Substitutions in a minibinder against a diatom acyl carrier protein

The target is acyl carrier protein from Coscinodiscophyceae, possibly one domain of it: MKSLFLAALVGSASAFAPSRPAFASRSTSLFMAEGVEERVRELVKSQLNPDGDFEDSASFMDDLGADSLDAVELIMSLEEEFEIEIPDDEVEGITTVQAAIDFVKGKQ

The starting binder is: SEEEERDEALRAEIRRLIRLLREGAGDERDIRRLGRAIAAIKGPERLKEMILAAYKSLRGRREVLKEVLREARQ

Folding the sequences together gives this model.
Amino acid sequence: MKSLFLAALVGSASAFAPSRPAFASRSTSLFMAEGVEERVRELVKSQLNPDGDFEDSASFMDDLGADSLDAVELIMSLEEEFEIEIPDDEVEGITTVQAAIDFVKGKQ
Amino acid sequence: SEEEERDEALRAEIRRLIRLLREGAGDERDIRRLGRAIAAIKGPERLKEMILAAYKSLRGRREVLKEVLREARQ
């Protein structure tokens, strides 16, 4: 019996190389970390296209130039963005950016 | 007044068309009629009331509602 053959190295190194390319995404990572507030604000910007910055207390119709069609379309966009359904008895209370934020946060 | 009577008649037509479309009994002509009827509403409070009624009643027919709103804008 040739015991010396058992001296063969068994230490197959872990050839495991769990390296991932580093993300070079600078701005995208920051947006992916943004919360409900920023996502709602961006929806409002894209849907209503206001002339400047706005406070979250801004009313869609009184301050941001939305008409009733714009307001309902915004409500529908909120439902699609956050995959929620706004009950009939709450939809009439979503008249400001802050109200939209508060509603979405309450659903999460 | 005559204005108030016309407004009531227009709102009644809108409610009838909303119900027709909700039940799946309407066609593309009814969608256009509803959109034009909404566009004919005078007064922002009355418009808001009718738009909300359409939203609430037609949420199960989302593509129909989108087309109604598009027609109302034109």

Every structure and binding outcome here is computed, and none has been measured.

The first mutant takes binder leucine 65 to tryptophan, and is predicted to bind far more loosely than the starting design. Leu65, on helix 4, rests against target Met76, a natural pairing of flexible, nonpolar side chains. With tryptophan there, the complex cannot be modelled reliably, so there are no new contacts to read. My inference is that the rigid indole is too big for the space beside the methionine. The starting sequence remains the working design.

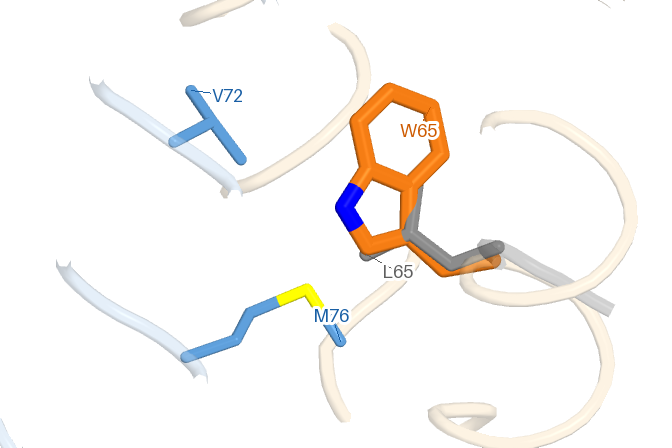
Binder leucine 65 to tryptophan near target Val72 and Met76, with the old side chain gray, the new one orange and target residues blue. Only one of the repeated predictions is pictured each time, with dashes for its possible hydrogen bonds; some don't hold up in repeat predictions, and the text doesn't count them.

Once binder lysine 56 is changed to glutamate, predicted affinity is about unchanged. Lys56, on helix 3, lies against target Asp88 and forms a salt bridge with target Glu92. Glutamate loses the bridge and puts a negative charge near Asp88. Elsewhere, binder Tyr55 gains a hydrogen bond to the backbone of target Ile86, while binder Arg62 and Lys66 each give up a contact with target Met76. That a charge reversal is tolerated suggests the bridge contributes little. We keep the lysine.

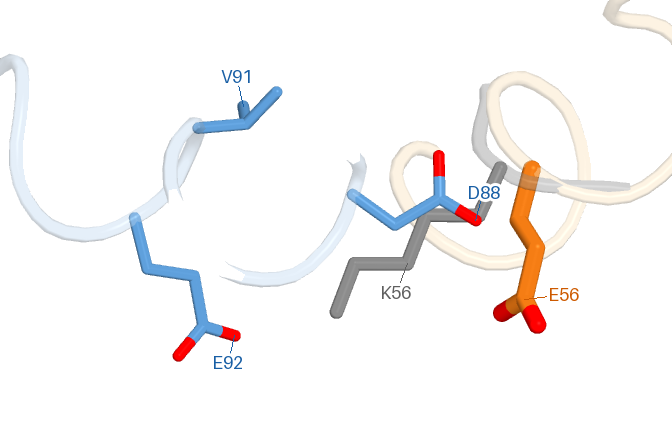
Binder lysine 56 to glutamate, with target Asp88, Val91 and Glu92.

The mutant with binder alanine 53 to serine and glutamine 74 to arginine is expected to keep the affinity of the working design. Position 53 is on helix 3 and position 74 is the chain's last residue, and neither holds a steady contact with the target before or after. Binder Arg62 and Lys66 shed the same contacts with target Met76 as before, at no evident cost. Neither substitution is kept.

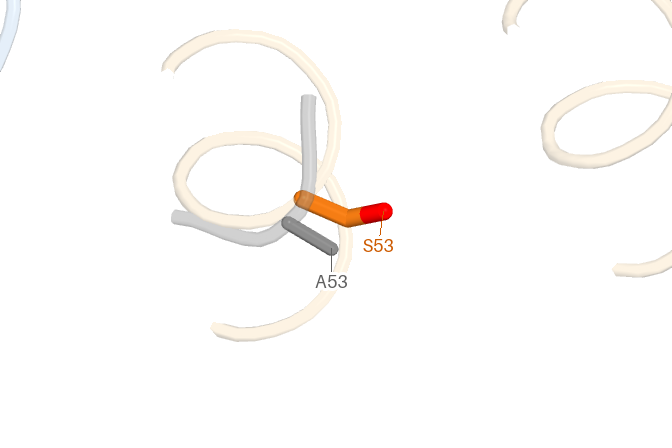
Binder alanine 53 to serine, with no target residue near enough to draw.

Swapped into the working design together, binder lysine 48 to alanine and leucine 69 to phenylalanine improve predicted binding. Position 48, on helix 3, only grazes target Ser68 with either side chain. On helix 4, the binder's Leu69 touched just the target's own Leu69, whereas phenylalanine keeps that contact and spreads over target Val72, Glu73 and Met76. Binder Leu47 loses touch with target Ser68. A broad ring covering more of this largely nonpolar helix face is the likelier source of the gain, though neither substitution is tested alone. Both enter the working design.

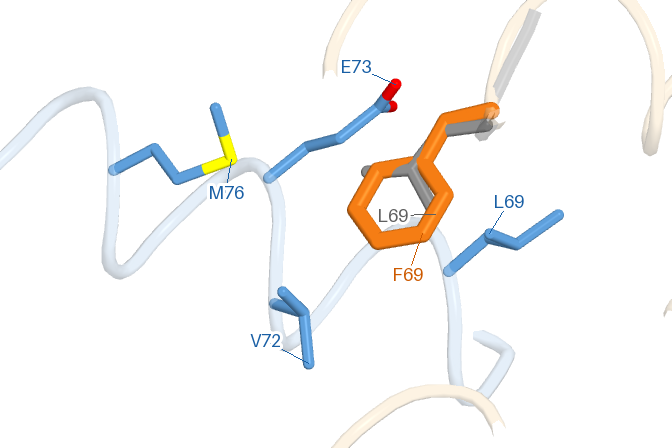
Binder leucine 69 to phenylalanine, with target Leu69, Val72, Glu73 and Met76.

With binder lysine 56 to leucine, the next mutant is probably indistinguishable from the working design in computed affinity. Leucine still leans on target Asp88 but has no charge to offer target Glu92. As with glutamate, the salt bridge goes without a noticeable penalty, perhaps because water competes well for these charges. Lys56 stays.

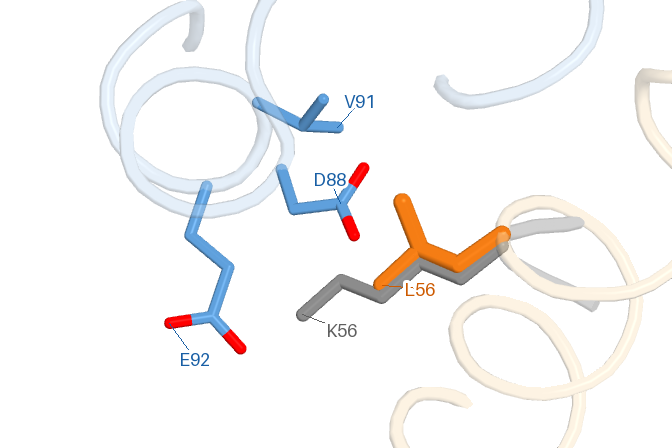
Binder lysine 56 to leucine, with target Asp88, Val91 and Glu92.

Once binder lysine 56 to histidine and arginine 73 to leucine are in the sequence, computed affinity is much lower. No dependable complex emerges, so I can only say what is removed. Besides the Lys56 bridge to target Glu92, the binder loses Arg73, which reaches from the end of helix 4 to pair with target Asp70 and Glu73. Given how tolerant position 56 has been, I suspect the arginine, but this pair cannot settle it. Both are dropped.

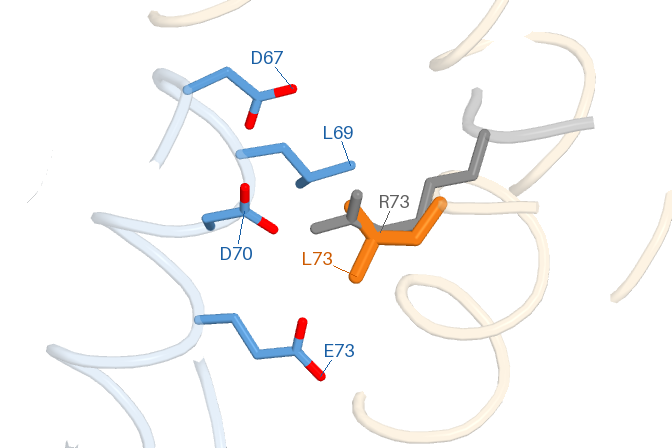
Binder arginine 73 to leucine, with target Asp67, Leu69, Asp70 and Glu73.

The mutant with binder arginine 73 to leucine alone is predicted to lose a great deal of affinity. Leucine preserves the contact that the arginine makes with target Leu69, but the salt bridges to target Asp70 and Glu73 are gone. The site therefore seems to need a positive charge beside those carboxylates, and this substitution would suffice to explain the previous result. Arg73 stays.

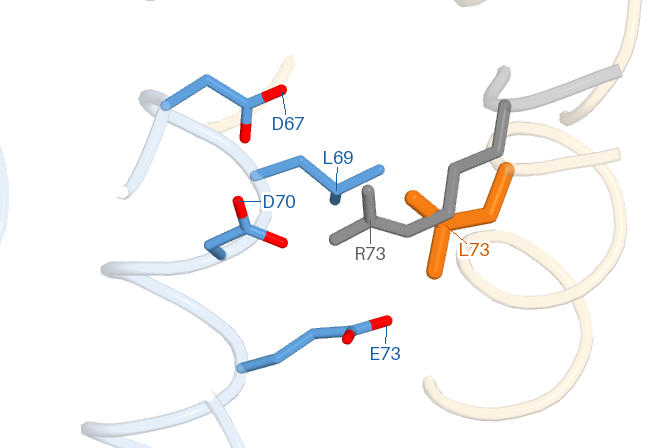
Binder arginine 73 to leucine as a single substitution, with target Asp67, Leu69, Asp70 and Glu73.

Put into the working design, binder leucine 65 to phenylalanine and arginine 73 to methionine severely impair modelled binding. The placement of the binder is too uncertain to interpret. Methionine is long and flexible like arginine but cannot form salt bridges with target Asp70 and Glu73, and phenylalanine again brings an aromatic ring to the position facing target Met76. Either could be responsible, and neither is retained.

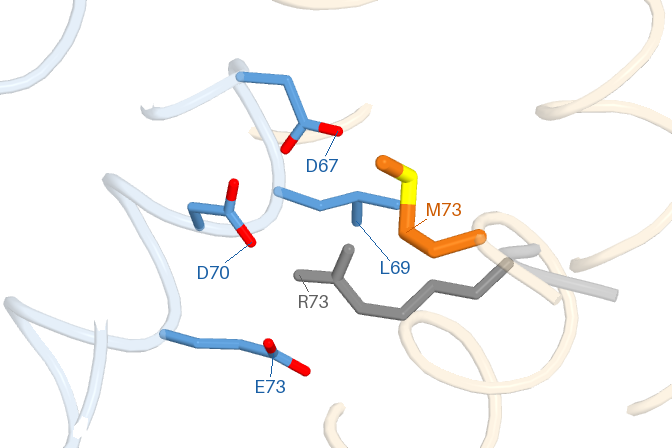
Binder arginine 73 to methionine, with the mutant laid onto the earlier design's pose beside target Asp67, Leu69, Asp70 and Glu73.

Next come binder alanine 48 to serine and lysine 56 to glutamine, a pair predicted to bind more loosely than the working design. Serine turns a glancing contact with target Ser68 into a hydrogen bond, while glutamine stays against target Asp88 and loses the bridge to target Glu92. That bridge was dispensable before, so the contacts do not readily explain the decline. A new hydrogen bond need not pay its way when both hydroxyls could bond to water instead. The working design stands.

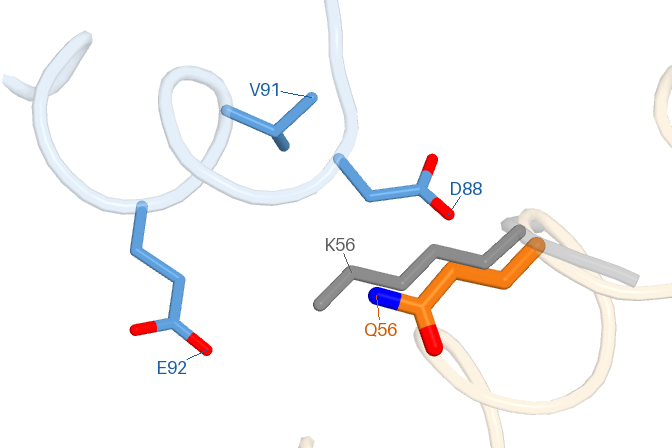
Binder lysine 56 to glutamine, with target Asp88, Val91 and Glu92.

Once binder isoleucine 51 becomes threonine and arginine 59 becomes alanine, predicted affinity falls sharply. Both sit on helix 3. Ile51 nestles against target Ser68, Leu69 and Val72, while Arg59 pairs with target Glu79, Glu85 and Asp88 and donates a hydrogen bond to the backbone of target Ile86. The mutant yields no trustworthy complex. It puts a hydroxyl into a nonpolar contact and strips a charge from an acidic cluster, and I cannot divide the blame. Both are discarded.

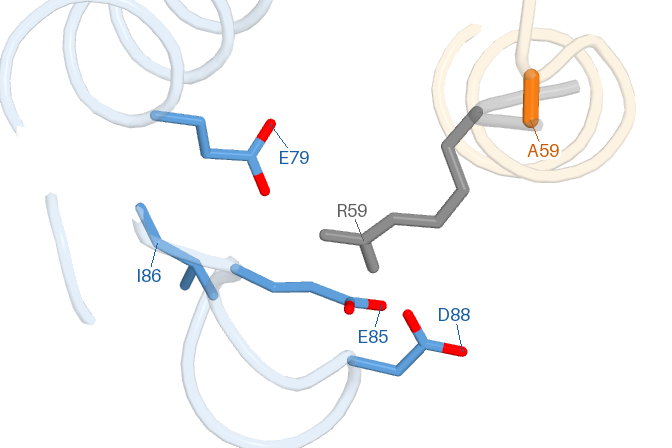
Binder arginine 59 to alanine, with the mutant laid onto the earlier design's pose beside target Glu79, Glu85, Ile86 and Asp88.

The mutant with binder alanine 48 to valine is expected to lose affinity. Valine skims target Ser68 just as alanine does, so the contacts offer no explanation. Valine's branched side chain is less comfortable in a helix, and serine is also a poorer helix former than alanine, so the cost may lie within helix 3 itself. Ala48 stays.

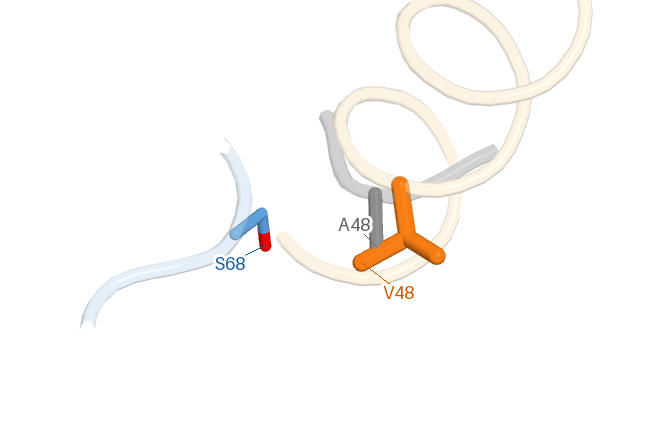
Binder alanine 48 to valine, with target Ser68.

Swapped in together, binder isoleucine 51 to threonine and arginine 59 to tyrosine greatly weaken predicted binding. Threonine keeps the same target neighbours as isoleucine, though with less nonpolar surface. Tyrosine lies against target Glu85 and Ile86 but gives up the arginine's salt bridges and backbone hydrogen bond. Binder Leu47 and Tyr55 pick up contacts, and binder Phe69 slips off target Glu73. The lost charge is a plausible cause, but Thr51 is present in both mutants that have removed it and could matter as much. Neither is kept.

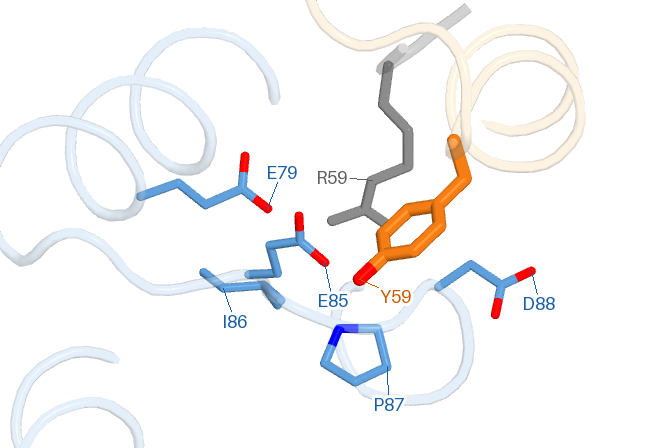
Binder arginine 59 to tyrosine, with target Glu79, Glu85, Ile86, Pro87 and Asp88.

Binder arginine 59 to lysine gives a mutant that is predicted to be tighter than the working design. Lysine retains the salt bridge to target Asp88, the hydrogen bond to the backbone of target Ile86 and the contact along target Glu85, but no longer forms salt bridges with target Glu79 or Glu85. A tally of contacts would have pointed the other way. Possibly the compact ammonium group fits this loop more easily than a broad guanidinium while still supplying the charge. Lys59 joins the working design.

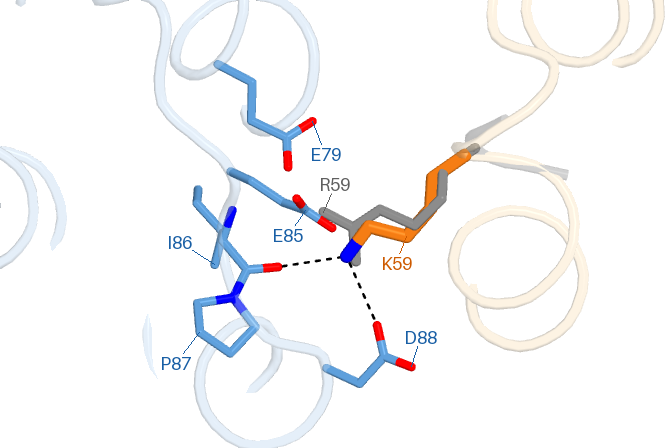
Binder arginine 59 to lysine, with target Glu79, Glu85, Ile86, Pro87 and Asp88.

Once binder arginine 19 to alanine and glycine 43 to serine are in place, computed affinity is essentially the same. Position 19 is on helix 1 and position 43 in a loop, and neither the old nor the new residues engage the target consistently. They are not carried forward.

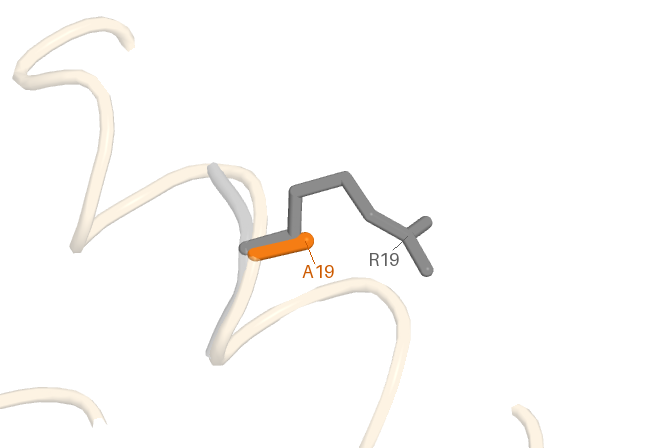
Binder arginine 19 to alanine, with no target residue near enough to draw.

The mutant with binder leucine 10 to lysine and glutamate 63 to arginine is predicted to hold its affinity. These positions, on helices 1 and 4, make no lasting target contact in either form. The binder becomes more positive, but even against this acidic surface, added charge seems to bring nothing without a partner in reach. The working design is unchanged.

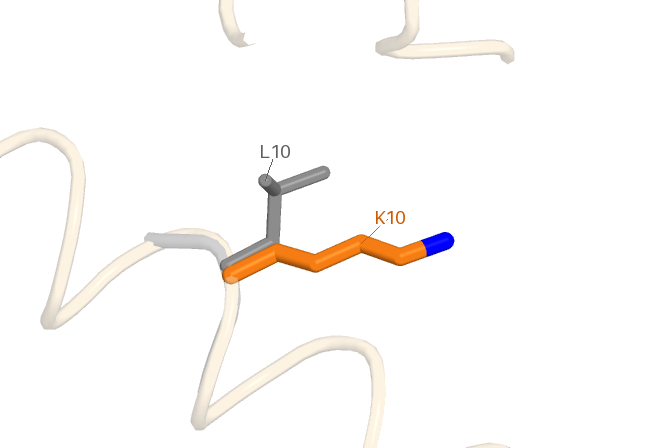
Binder leucine 10 to lysine, with no target residue near enough to draw.

Introduced into the working design, binder lysine 59 to histidine and arginine 62 to lysine badly impair modelled binding. Histidine, shorter and mostly neutral, hydrogen bonds to target Glu79 but abandons target Glu85, Ile86 and Asp88. Arg62, on helix 4, lay against target Met76 and bridged target Glu79 and Glu80, whereas lysine holds only Glu79. Binder Tyr55 also stops resting against that glutamate. Both positions lose partners, so neither can be singled out, and both revert.

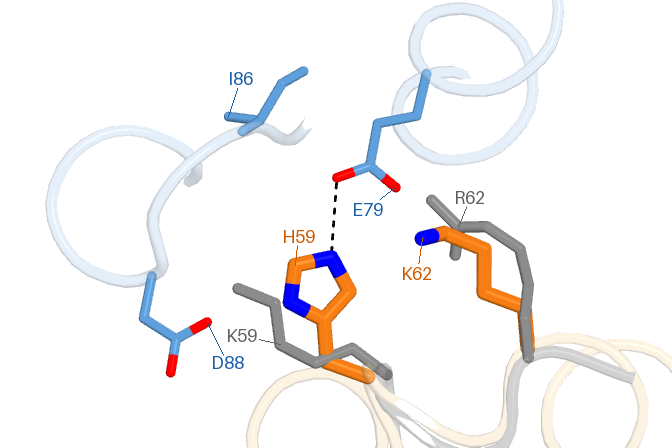
Binder lysine 59 to histidine and arginine 62 to lysine, with the old binder laid onto the new pose beside target Glu79, Ile86 and Asp88.

With binder lysine 56 to arginine and leucine 65 to glutamine, binding is expected to be far looser than in the working design. Arginine trades the salt bridge with target Glu92 for one with target Asp88. Glutamine still touches target Met76, but sets a polar amide against a greasy side chain. Since position 56 has accepted very different residues, I lean toward the loss of Leu65 as the cause, without proof. Neither is adopted.

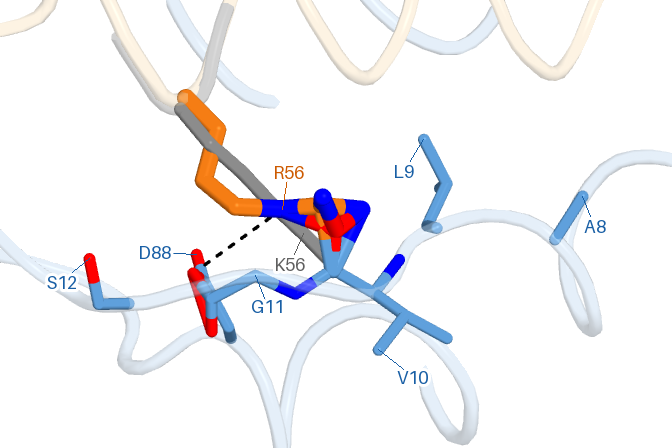
Binder lysine 56 to arginine, with the old binder laid onto the new pose beside target Ala8, Leu9, Val10, Gly11, Ser12 and Asp88.

Once binder lysine 59 to arginine and arginine 73 to histidine are in the sequence, expected affinity is much lower. Arg59 regains its bridge to target Glu79, though we have already seen lysine fare better there. His73 keeps touching target Leu69 and hydrogen bonds to target Glu73, but the salt bridges to Asp70 and Glu73 are lost, and binder Tyr55 loosens from target Ile75 and Glu79. The drop seems more than the reversal at 59 would explain, which suggests a hydrogen bond cannot replace the charge at 73. Both are set aside.

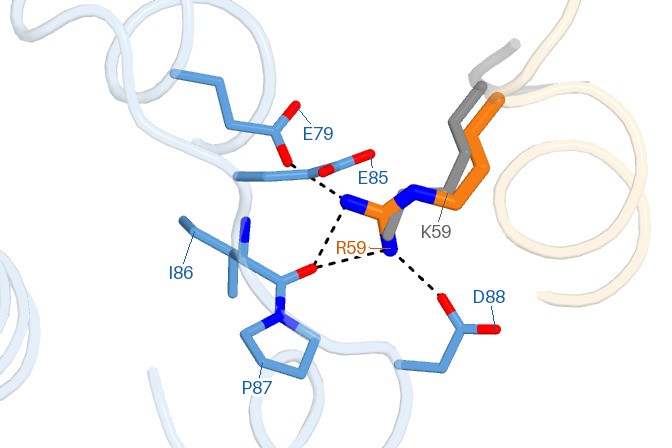
Binder lysine 59 to arginine, with target Glu79, Glu85, Ile86, Pro87 and Asp88.

The mutant with binder glutamate 45 to alanine is predicted to match the working design. Although position 45 is on helix 3, neither side chain makes a steady contact with the target, so removing the negative charge has little to act on. Glu45 stays.

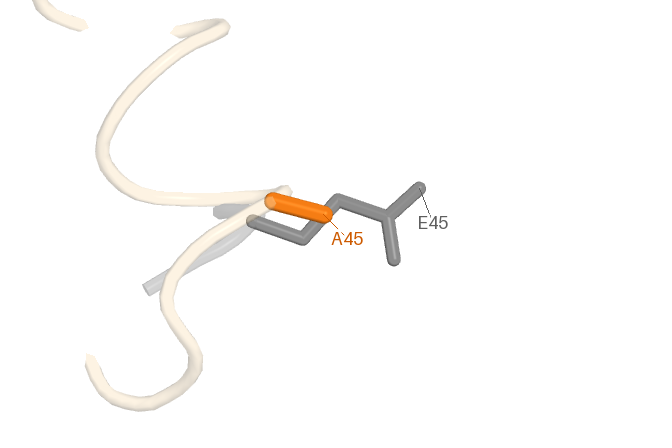
Binder glutamate 45 to alanine, with no target residue near enough to draw.

The best design overall carries lysine 48 to alanine, arginine 59 to lysine and leucine 69 to phenylalanine. Its interface is modelled with confidence, and it is predicted to bind far better than the start.

Its sequence is: SEEEERDEALRAEIRRLIRLLREGAGDERDIRRLGRAIAAIKGPERLAEMILAAYKSLKGRREVLKEVFREARQ

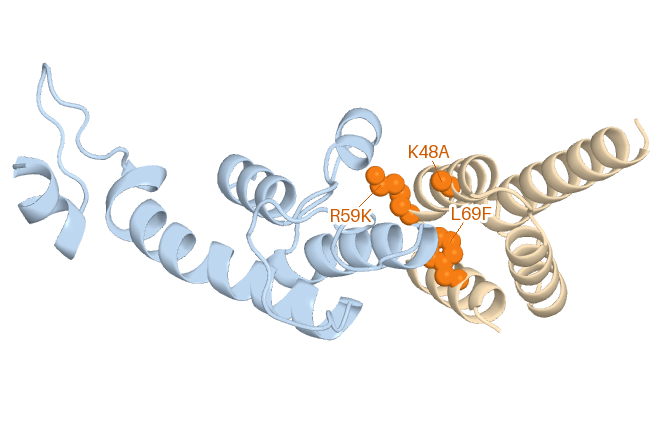
The whole final complex, with the target pale blue, the binder pale orange and the side chains that differ from the start as orange spheres.

For this target, the predictions favor a nonpolar centre flanked by well-placed positive charges, all presented by binder helices 3 and 4. Binder Ile51, Leu65 and Phe69 cover target Leu69, Val72 and Met76. The design improved with an aromatic ring at 69, while 65 appears to suit a moderate aliphatic side chain. Binder Tyr55, never varied, spans target Val72, Ile75, Met76 and Val91 and hydrogen bonds to target Glu79.

Around that centre, the predictions favor arginine at binder position 73 for target Asp70 and Glu73, and lysine at 59 for target Asp88 and the backbone of Ile86. Binder Arg62 serves target Glu79 and Glu80, with binder Lys66 also pairing with Glu80, though neither was tested alone. Position 56 is permissive despite its salt bridge, alanine is favored at 48, and the substitutions away from the interface make no predicted difference.

The clearest things to avoid are an uncharged residue at binder position 73, tryptophan at 65 and valine at 48. On the weaker evidence of paired substitutions, the predictions also disfavor polar side chains at 51 or 65, phenylalanine at 65, lysine at 62 and any loss of the positive charge at 59.